User: An exposed phenylalanine, flanked by other aromatic rings and by charged residues, marks this site on a cold shock domain-containing protein from a Thermomicrobiales bacterium.

The target sequence is: MQRAVAAAPRVDSSTLPVGTGIVDRFDEVKGFGFIRQSAGGSDVFFHQSSVRGVRPRVGDEVEFRLGQGEKGPRGEEVRVLLNNEDYY

The starting nanobody is: QVQLVESGGGLVQAGGSLRLSCAASGYTVSDYINGWYRQAPGKERELVAGIEPGEGRTYYADSVKGRFTISRDNAKNTVYLQMNSLKPEDTAVYYCAAIAMTKDLSAYWGQGTQVTVSS

Computed backbone of the complex, before any changes:
């Protein structure tokens, strides 16, 4: 499970910083979305294949690993932060 | 000005192969997310495969993994979908799309090419 070495692979999201934010856009047909980061900065692009757990909707709070893509920051391991009232 | 033209569809027997091409003009394919989507009658358009700008990260629908391969030829400004081991369930109109990596996720769509897989 662990891959933490000095020459880590290009796609080892376990070493990426953790971020939080709000889903600002998500298109279910195209499968892409954007997160507005709680800490500020550029919006974070993500694809549904990087989502873990429930499918996000606009307005959901999410936690993610902050990576870098060709066009800017990219979200990995995107997970909706569930309220006790909504999910058990 | 922007144009996506699909080709390569047709009638094929189950187990056969087809290669779809999406020739693009008016934009550079490597700057967009390029995708193949399909729509069967009475169903919603669904993602089949996609390829991101730059490094070319790819995505596949579970139903096509291991059978379909998306690729991109930047010199020809063309995106391909190699479809192997075709099944009747793959019958649909196939559309290529270029999707902007911007918050509106706007897309340009091709006109579609029919793929029909007979049993």
């Amino acid at each position: 499970m662990q891959r933490a070495v000095a020459a880590a692979p290009r796609v080892d999201s376990s070493t990426l910083p953790v971020g939080t934010g709000i889903v600002d856009r998500f298109d279910e047909v195209k499968g892409f979305g954007f997160i507005r980061q709680s800490a500020g900065g550029s919006d974070v692009f993500f694809h549904q294949s990087s989502v873990r757990g429930v499918r996000p909707r606009v307005g959901d709070e999410v936690e993610f690993r902050l990576g870098q893509g060709e066009k800017g920051p990219r979200g990995e391991e995107v997970r909706v932060l569930l309220n006790n009232e909504d999910y058990y | 000005q922007v144009q996506l033209v699909e080709s390569g569809g047709g009638l094929v027997q189950a187990g056969g192969s087809l290669r779809l091409s999406c020739a693009a003009s008016g934009y550079t394919v490597s700057d967009y997310i390029n995708g193949w989507y399909r729509q069967a009658p009475g169903k919603e358009r669904e993602l089949v495969a996609g390829i991101e700008p730059g490094e070319g990260r790819t995505y596949y629908a579970d139903s096509v993994k291991g059978r379909f391969t998306i690729s991109r030829d930047n010199a020809k400004n063309t995106v391909y979908l190699q479809m192997n081991s075709l099944k009747p369930e793959d019958t649909a109109v196939y559309y290529c799309a270029a999707i902007a990596m911007t918050k509106d996720l706007s897309a340009y769509w091709g006109q579609g090419t029919q793929v029909t897989v007979s049993s």

How should I read the results?

Model: All structures and binding effects are predictions, so they may be mistaken. Numbering runs sequentially along each chain, without an antibody scheme. Each round is compared with the parent sequence, the best design up to that point.

User: The first mutation is L105M, in the nanobody's CDR3. The leucine rests on that phenylalanine, target F32, and on F34. What happens?

Model: The change is computed to be favorable and enters the parent sequence. M105 keeps both rings, reaches target R25, D27, K30 and G33, and forms a backbone hydrogen bond with K30. Its longer, flexible side chain probably follows this surface better.

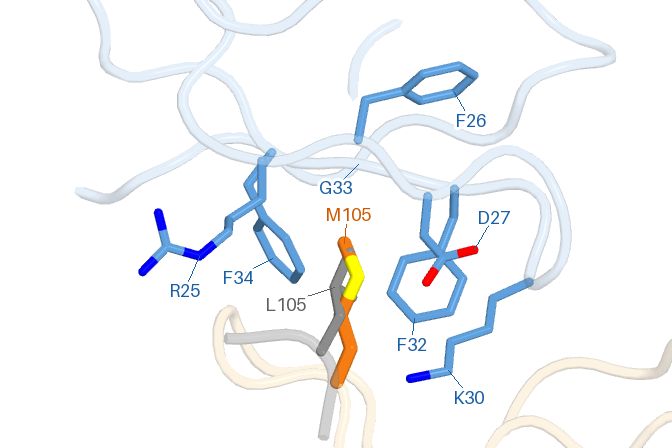
L105M is shown among target R25, D27, K30, F32 and F34, with the old side chain gray, the new one orange and the target blue. In every panel, a dashed line is a polar contact in that particular model; the text goes by what most predictions agree on, which may be fewer bonds.

User: What about D31S in CDR1 and E55D in CDR2, together with M105L? D31 grazes target K71, E55 grazes A8 and E70, and M105 has the contacts just described.

Model: This combination is computed to be unfavorable, so the parent sequence stays. S31 makes a backbone hydrogen bond with target K71, D55 has no lasting contact, and L105 loses R25, D27 and G33. That fits the first round, although the other mutations may contribute.

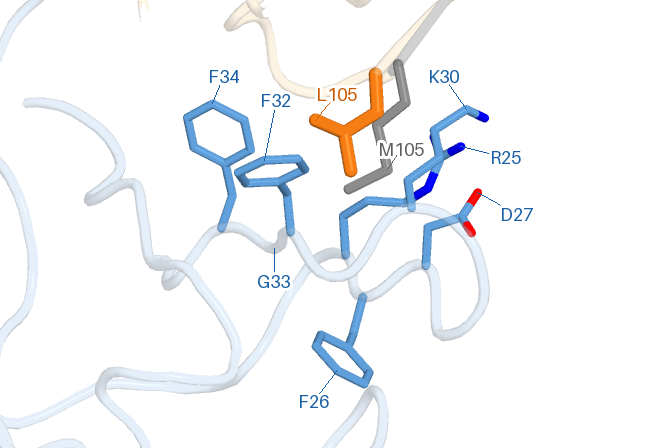
M105L is shown near target R25, D27, K30, F32 and F34.

User: In CDR1, I33 lies against target F32 and F45. How does I33Y fare?

Model: It is computed to be strongly favorable and is carried forward. Y33 packs against target F32 and H47 and hydrogen-bonds to H47, while nanobody Y59 gains a hydrogen bond to target Q48. A ring with a polar tip seems well matched to a phenylalanine beside a histidine.

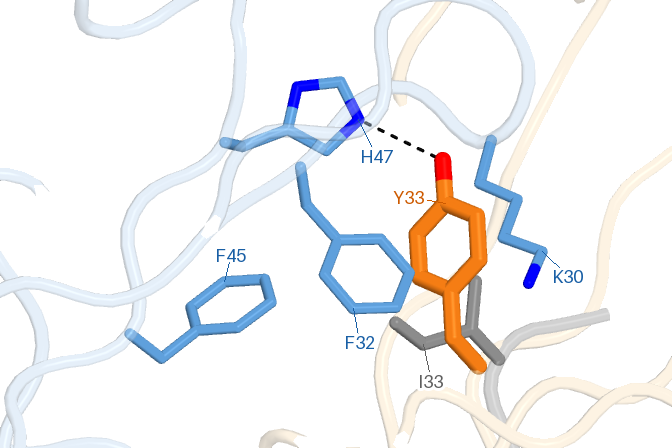
I33Y is shown with target K30, F32, F45 and H47.

User: G56 in CDR2 has no stable contact with the target. What does G56L do?

Model: The mutation is computed to be neutral and is set aside. Leucine only skims target A7 and A8, probably burying too little surface to matter.

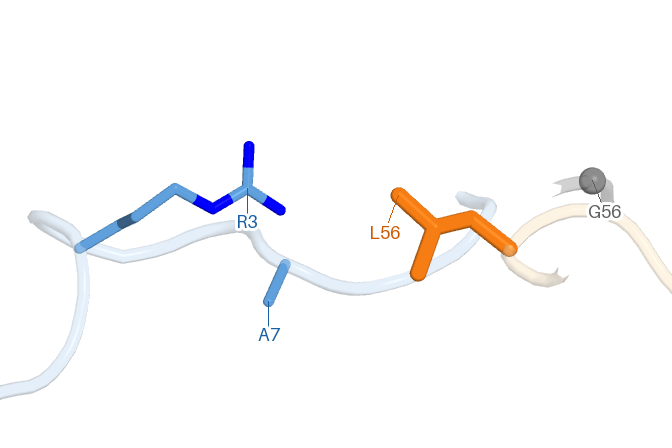
G56L is shown near target R3 and A7.

User: And T58V? That CDR2 threonine also lacks a steady partner.

Model: Its computed effect is negligible, leaving the parent sequence unchanged. Valine just brushes target A8, so exchanging a hydroxyl for a methyl apparently matters little here.

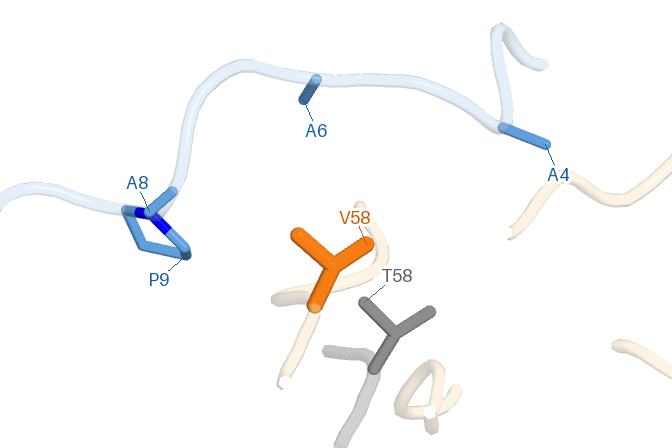
T58V is shown near target A4, A6, A8 and P9.

User: Next come Y33F, G54A and I99D. Y33 touches target F32 and H47, G54 in CDR2 grazes E70, and I99 in CDR3 packs against K30 and F32.

Model: Together they are computed to be strongly unfavorable, and are dropped. F33 loses H47 and scarcely meets F32, A54 rests on E70, and D99 forms a salt bridge with K30. Nanobody Y37 loses its hydrogen bond to the target K30 backbone. Lost hydrogen bonds may explain the result, but this round cannot separate the mutations.

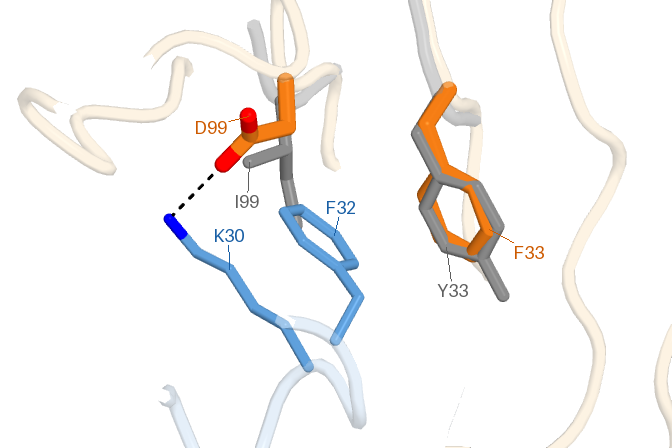
I99D and Y33F are shown with target K30 and F32, with the old binder laid onto the new pose.

User: What about Y59T, A100S and M101Y? In CDR2, Y59 packs against target H47 and S49 and hydrogen-bonds to Q48. In CDR3, A100 grazes F32, and M101 contacts F32, F45 and K71.

Model: The set is computed to be unfavorable and is not kept. T59 hydrogen-bonds to H47 but loses Q48 and S49, S100 still grazes F32, and Y101 keeps only F45 and K71. Nanobody D31 and E55 gain polar contacts, which apparently fail to compensate.

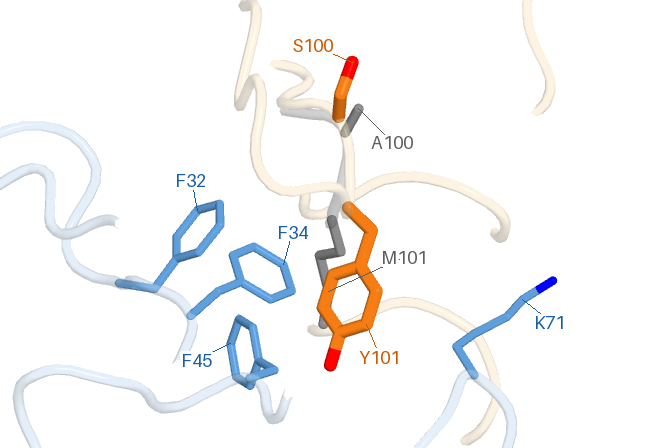
M101Y and A100S are shown with target F32, F34, F45 and K71.

User: Suppose Y33K, Y59H and D104S go in together. Both tyrosines touch target H47, and D104 in CDR3 only brushes R25.

Model: That is computed to be highly unfavorable, and the parent sequence stands. No reliable binding arrangement emerges, so new contacts cannot be described. Replacing both tyrosines is a plausible cause, though an unproven one.

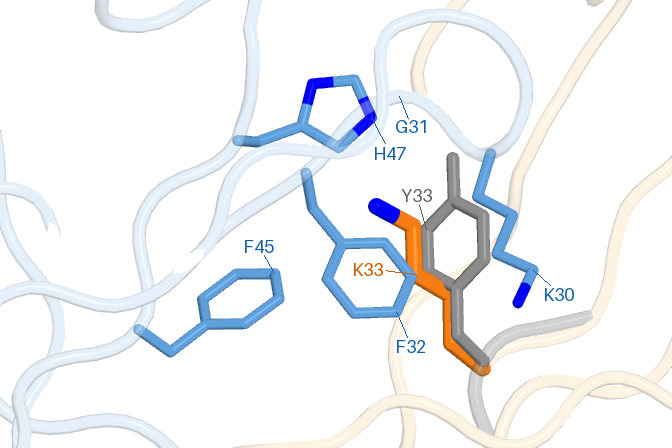
Y33K is shown with target K30, F32, F45 and H47, with the variant laid onto the earlier design's pose.

User: How about D31Y, Y33F and Y59S? D31 grazes target K71, Y33 hydrogen-bonds to H47, and Y59 spans H47 to S49.

Model: By a wide margin, this variant is computed to be unfavorable, so it is discarded. Y31 makes a backbone hydrogen bond with K71. F33 packs against F32 and H47 without the hydrogen bond, and S59 bonds to H47 but loses Q48 and S49. Either tyrosine replacement could be costly.

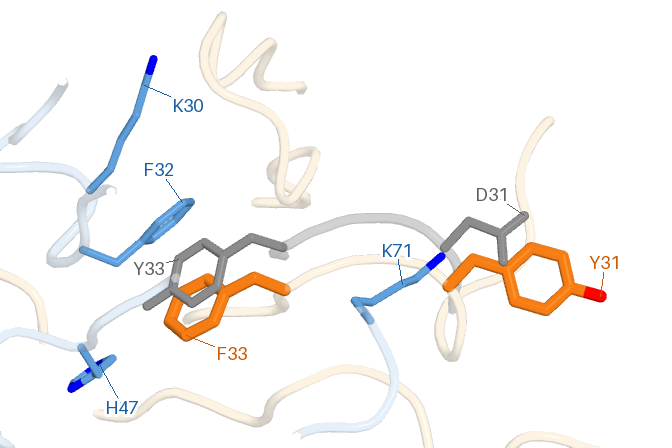
Y33F and D31Y are shown with target K30, F32, H47 and K71.

User: N34 in the nanobody's CDR1 makes no sustained target contact. What is the effect of N34H?

Model: It is computed to be unfavorable and is not adopted. Histidine makes no sustained contact either, so the interface offers no explanation. The larger side chain might disturb the nanobody's own structure.

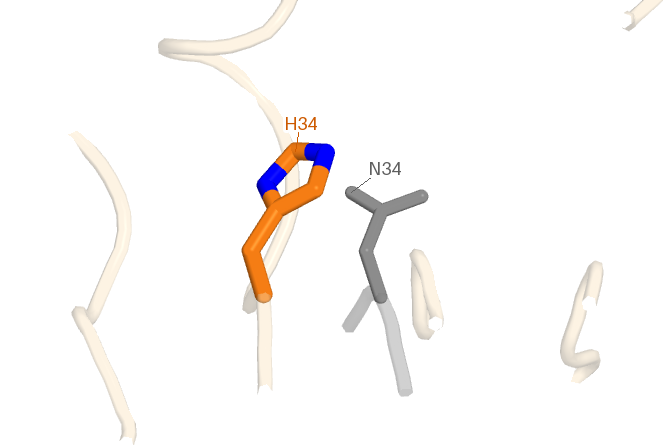
N34H is shown, with no target residue close enough to be drawn.

User: What does I99D do alone, given that the isoleucine sits against target K30 and F32?

Model: Alone it is computed to be strongly unfavorable, and I99 stays. Aspartate forms a salt bridge with K30 and still touches F32, but nanobody Y37 loses its hydrogen bond to the K30 backbone, and M105 stops packing against that lysine. The charge pair probably cannot repay the cost of putting a carboxylate in a hydrophobic spot.

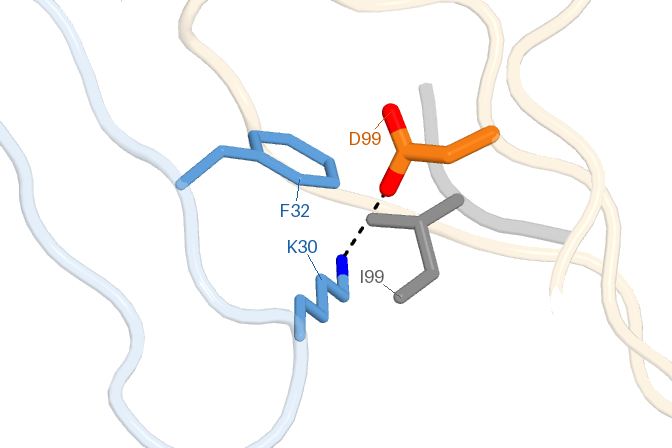
I99D is shown with target K30 and F32.

User: And Y59G alone, at the tyrosine that meets target H47, Q48 and S49?

Model: The computed effect is very unfavorable, so the parent sequence keeps Y59. Glycine hardly reaches H47 or S49, and the Q48 hydrogen bond disappears. The side chain appears to supply important packing and polar contact.

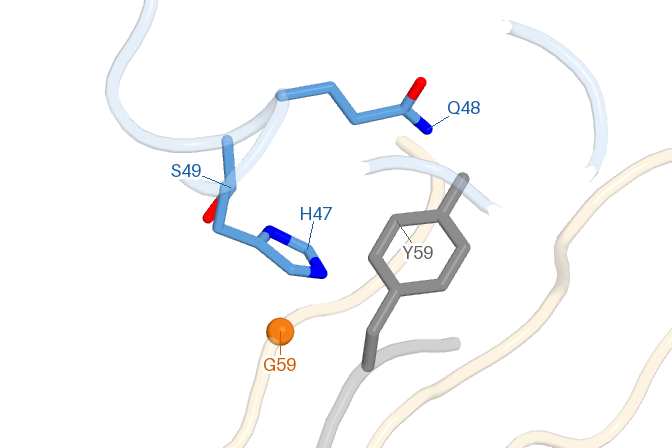
Y59G is shown with target H47, Q48 and S49.

User: Now take G56L, R57F and T58V in CDR2. G56 and T58 have no steady partners. R57 forms a salt bridge with target E76 and packs against R74, which shares its positive charge.

Model: The trio is computed to be favorable and becomes part of the parent sequence. F57 packs against R74, giving up the salt bridge but removing the like-charge pairing, while L56 and V58 lightly touch the target's N-terminal stretch. Those mutations are each neutral alone, which points to R57F, though a joint effect remains possible. An aromatic ring may suit the arginine better than another positive charge does.

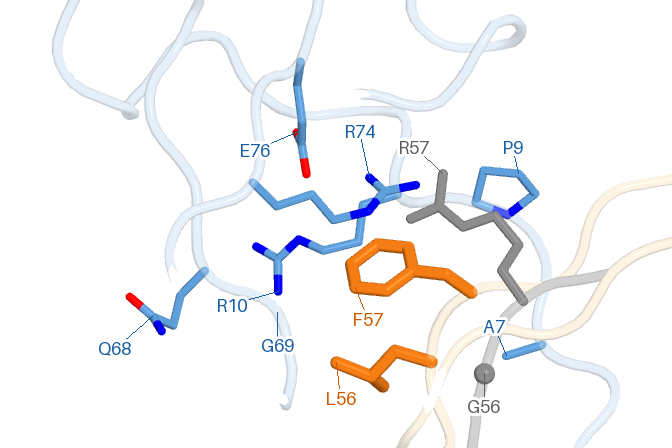
R57F and G56L are shown near target A7, P9, Q68, R74 and E76.

User: What follows from G54I, Y59H and I99V? G54 grazes target E70, Y59 covers H47 to S49, and I99 contacts K30 and F32.

Model: This round is computed to be strongly unfavorable, and nothing carries over. I54 packs against E70 and makes a backbone hydrogen bond with it, while nanobody P53 loses that contact. H59 hydrogen-bonds to H47 and S49 but not Q48, and V99 keeps the isoleucine's partners. Losing Y59 is a reasonable suspect, without being isolated here.

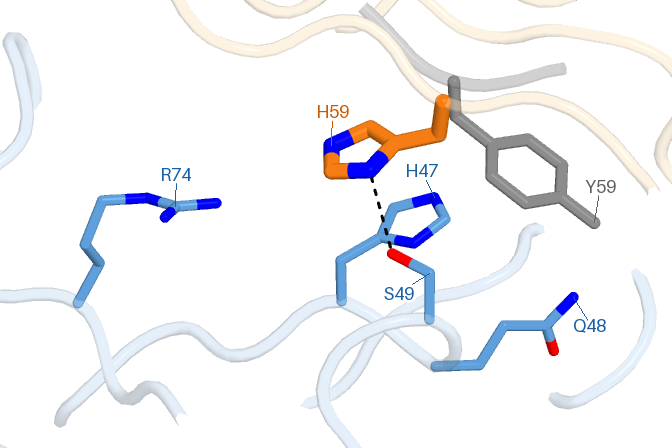
Y59H is shown with target H47, Q48, S49 and R74.

User: Consider Y33H, F57Y and A107S. Y33 contacts target F32 and H47, F57 rests on R74, and A107 in CDR3 skims K30.

Model: Their joint effect is computed to be unfavorable, so the parent sequence holds. H33 keeps F32 and the hydrogen bond to H47 but no longer packs against that histidine. Y57 and S107 retain the earlier contacts. The smaller ring at 33 may be responsible, though the other mutations cannot be excluded.

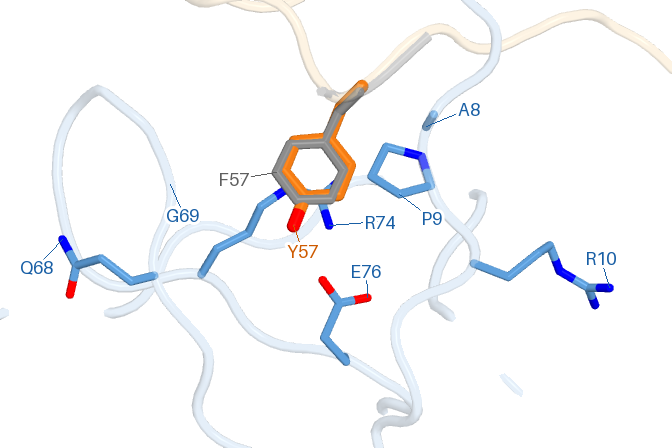
F57Y is shown near target P9, R10, Q68, R74 and E76.

User: What about Y33F by itself? The tyrosine packs against target F32 and H47 and hydrogen-bonds to H47.

Model: Removing just the hydroxyl is computed to be strongly unfavorable, and Y33 remains. Phenylalanine still packs against both rings, but the H47 hydrogen bond goes, and nanobody Y59 trades its bond to target Q48 for one to R74. The hydroxyl probably helps position this whole side of the interface.

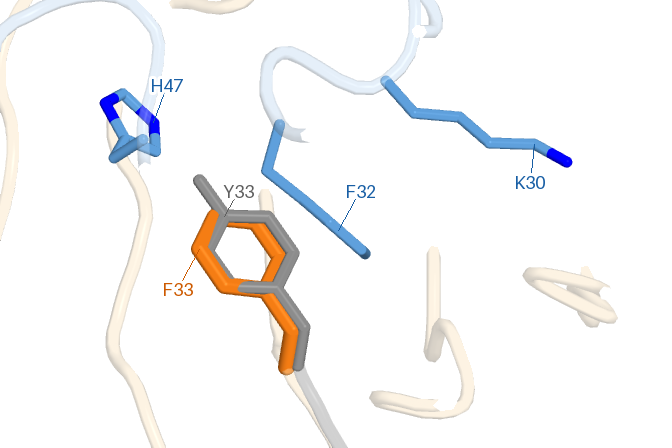
Y33F is shown with target K30, F32 and H47.

User: In CDR3, K103 forms salt bridges with target D24 and D43, packs against them and F34, and has a backbone hydrogen bond with R25. How does K103R compare?

Model: It is computed to be about neutral, so lysine stays. Arginine preserves the salt bridges and backbone bond, but loses packing against D24 and F34 and sits near the positive target residues R25 and R36. Either basic side chain seems to serve.

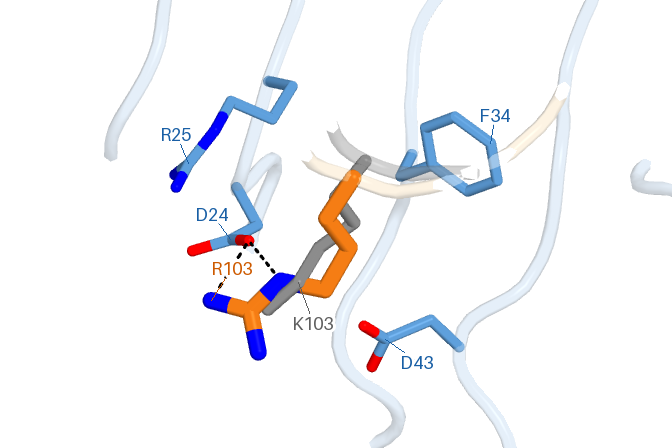
K103R is shown with target D24, R25, F34 and D43.

User: Which design comes out best overall?

Model: The design carrying I33Y, G56L, R57F, T58V and L105M is computed to be far more favorable than the start, and its interface is predicted with confidence.

Its sequence is: QVQLVESGGGLVQAGGSLRLSCAASGYTVSDYYNGWYRQAPGKERELVAGIEPGELFVYYADSVKGRFTISRDNAKNTVYLQMNSLKPEDTAVYYCAAIAMTKDMSAYWGQGTQVTVSS

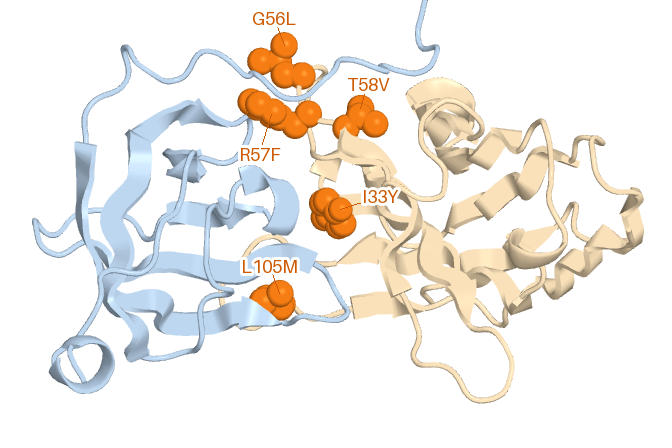
The whole final complex is shown with the target pale blue, the nanobody pale orange and the side chains that differ from the start as orange spheres.

User: So what does this target want from a binder?

Model: The predictions favor hydrophobic cover for the target's aromatic patch, with hydrogen bonds at its edge. Tyrosine at nanobody position 33 packs against target F32 and bonds to H47, while tyrosine at 59 meets H47, Q48 and S49. Isoleucine at 99 and methionine at 105 cover F32 and K30, with M105 extending to F34 and D27.

Around this core, the models place nanobody Y37 against the target K30 backbone, M101 on F45, and E52 in a salt bridge with R74, though none is tested alone. They also favor phenylalanine at 57 against R74, in the company of L56 and V58, and accept lysine or arginine at 103 beside D24 and D43.

The predictions argue against removing the hydroxyl at 33, stripping the side chain from 59, or putting histidine at 34. They also disfavor aspartate at 99, even with the salt bridge it gains to target K30.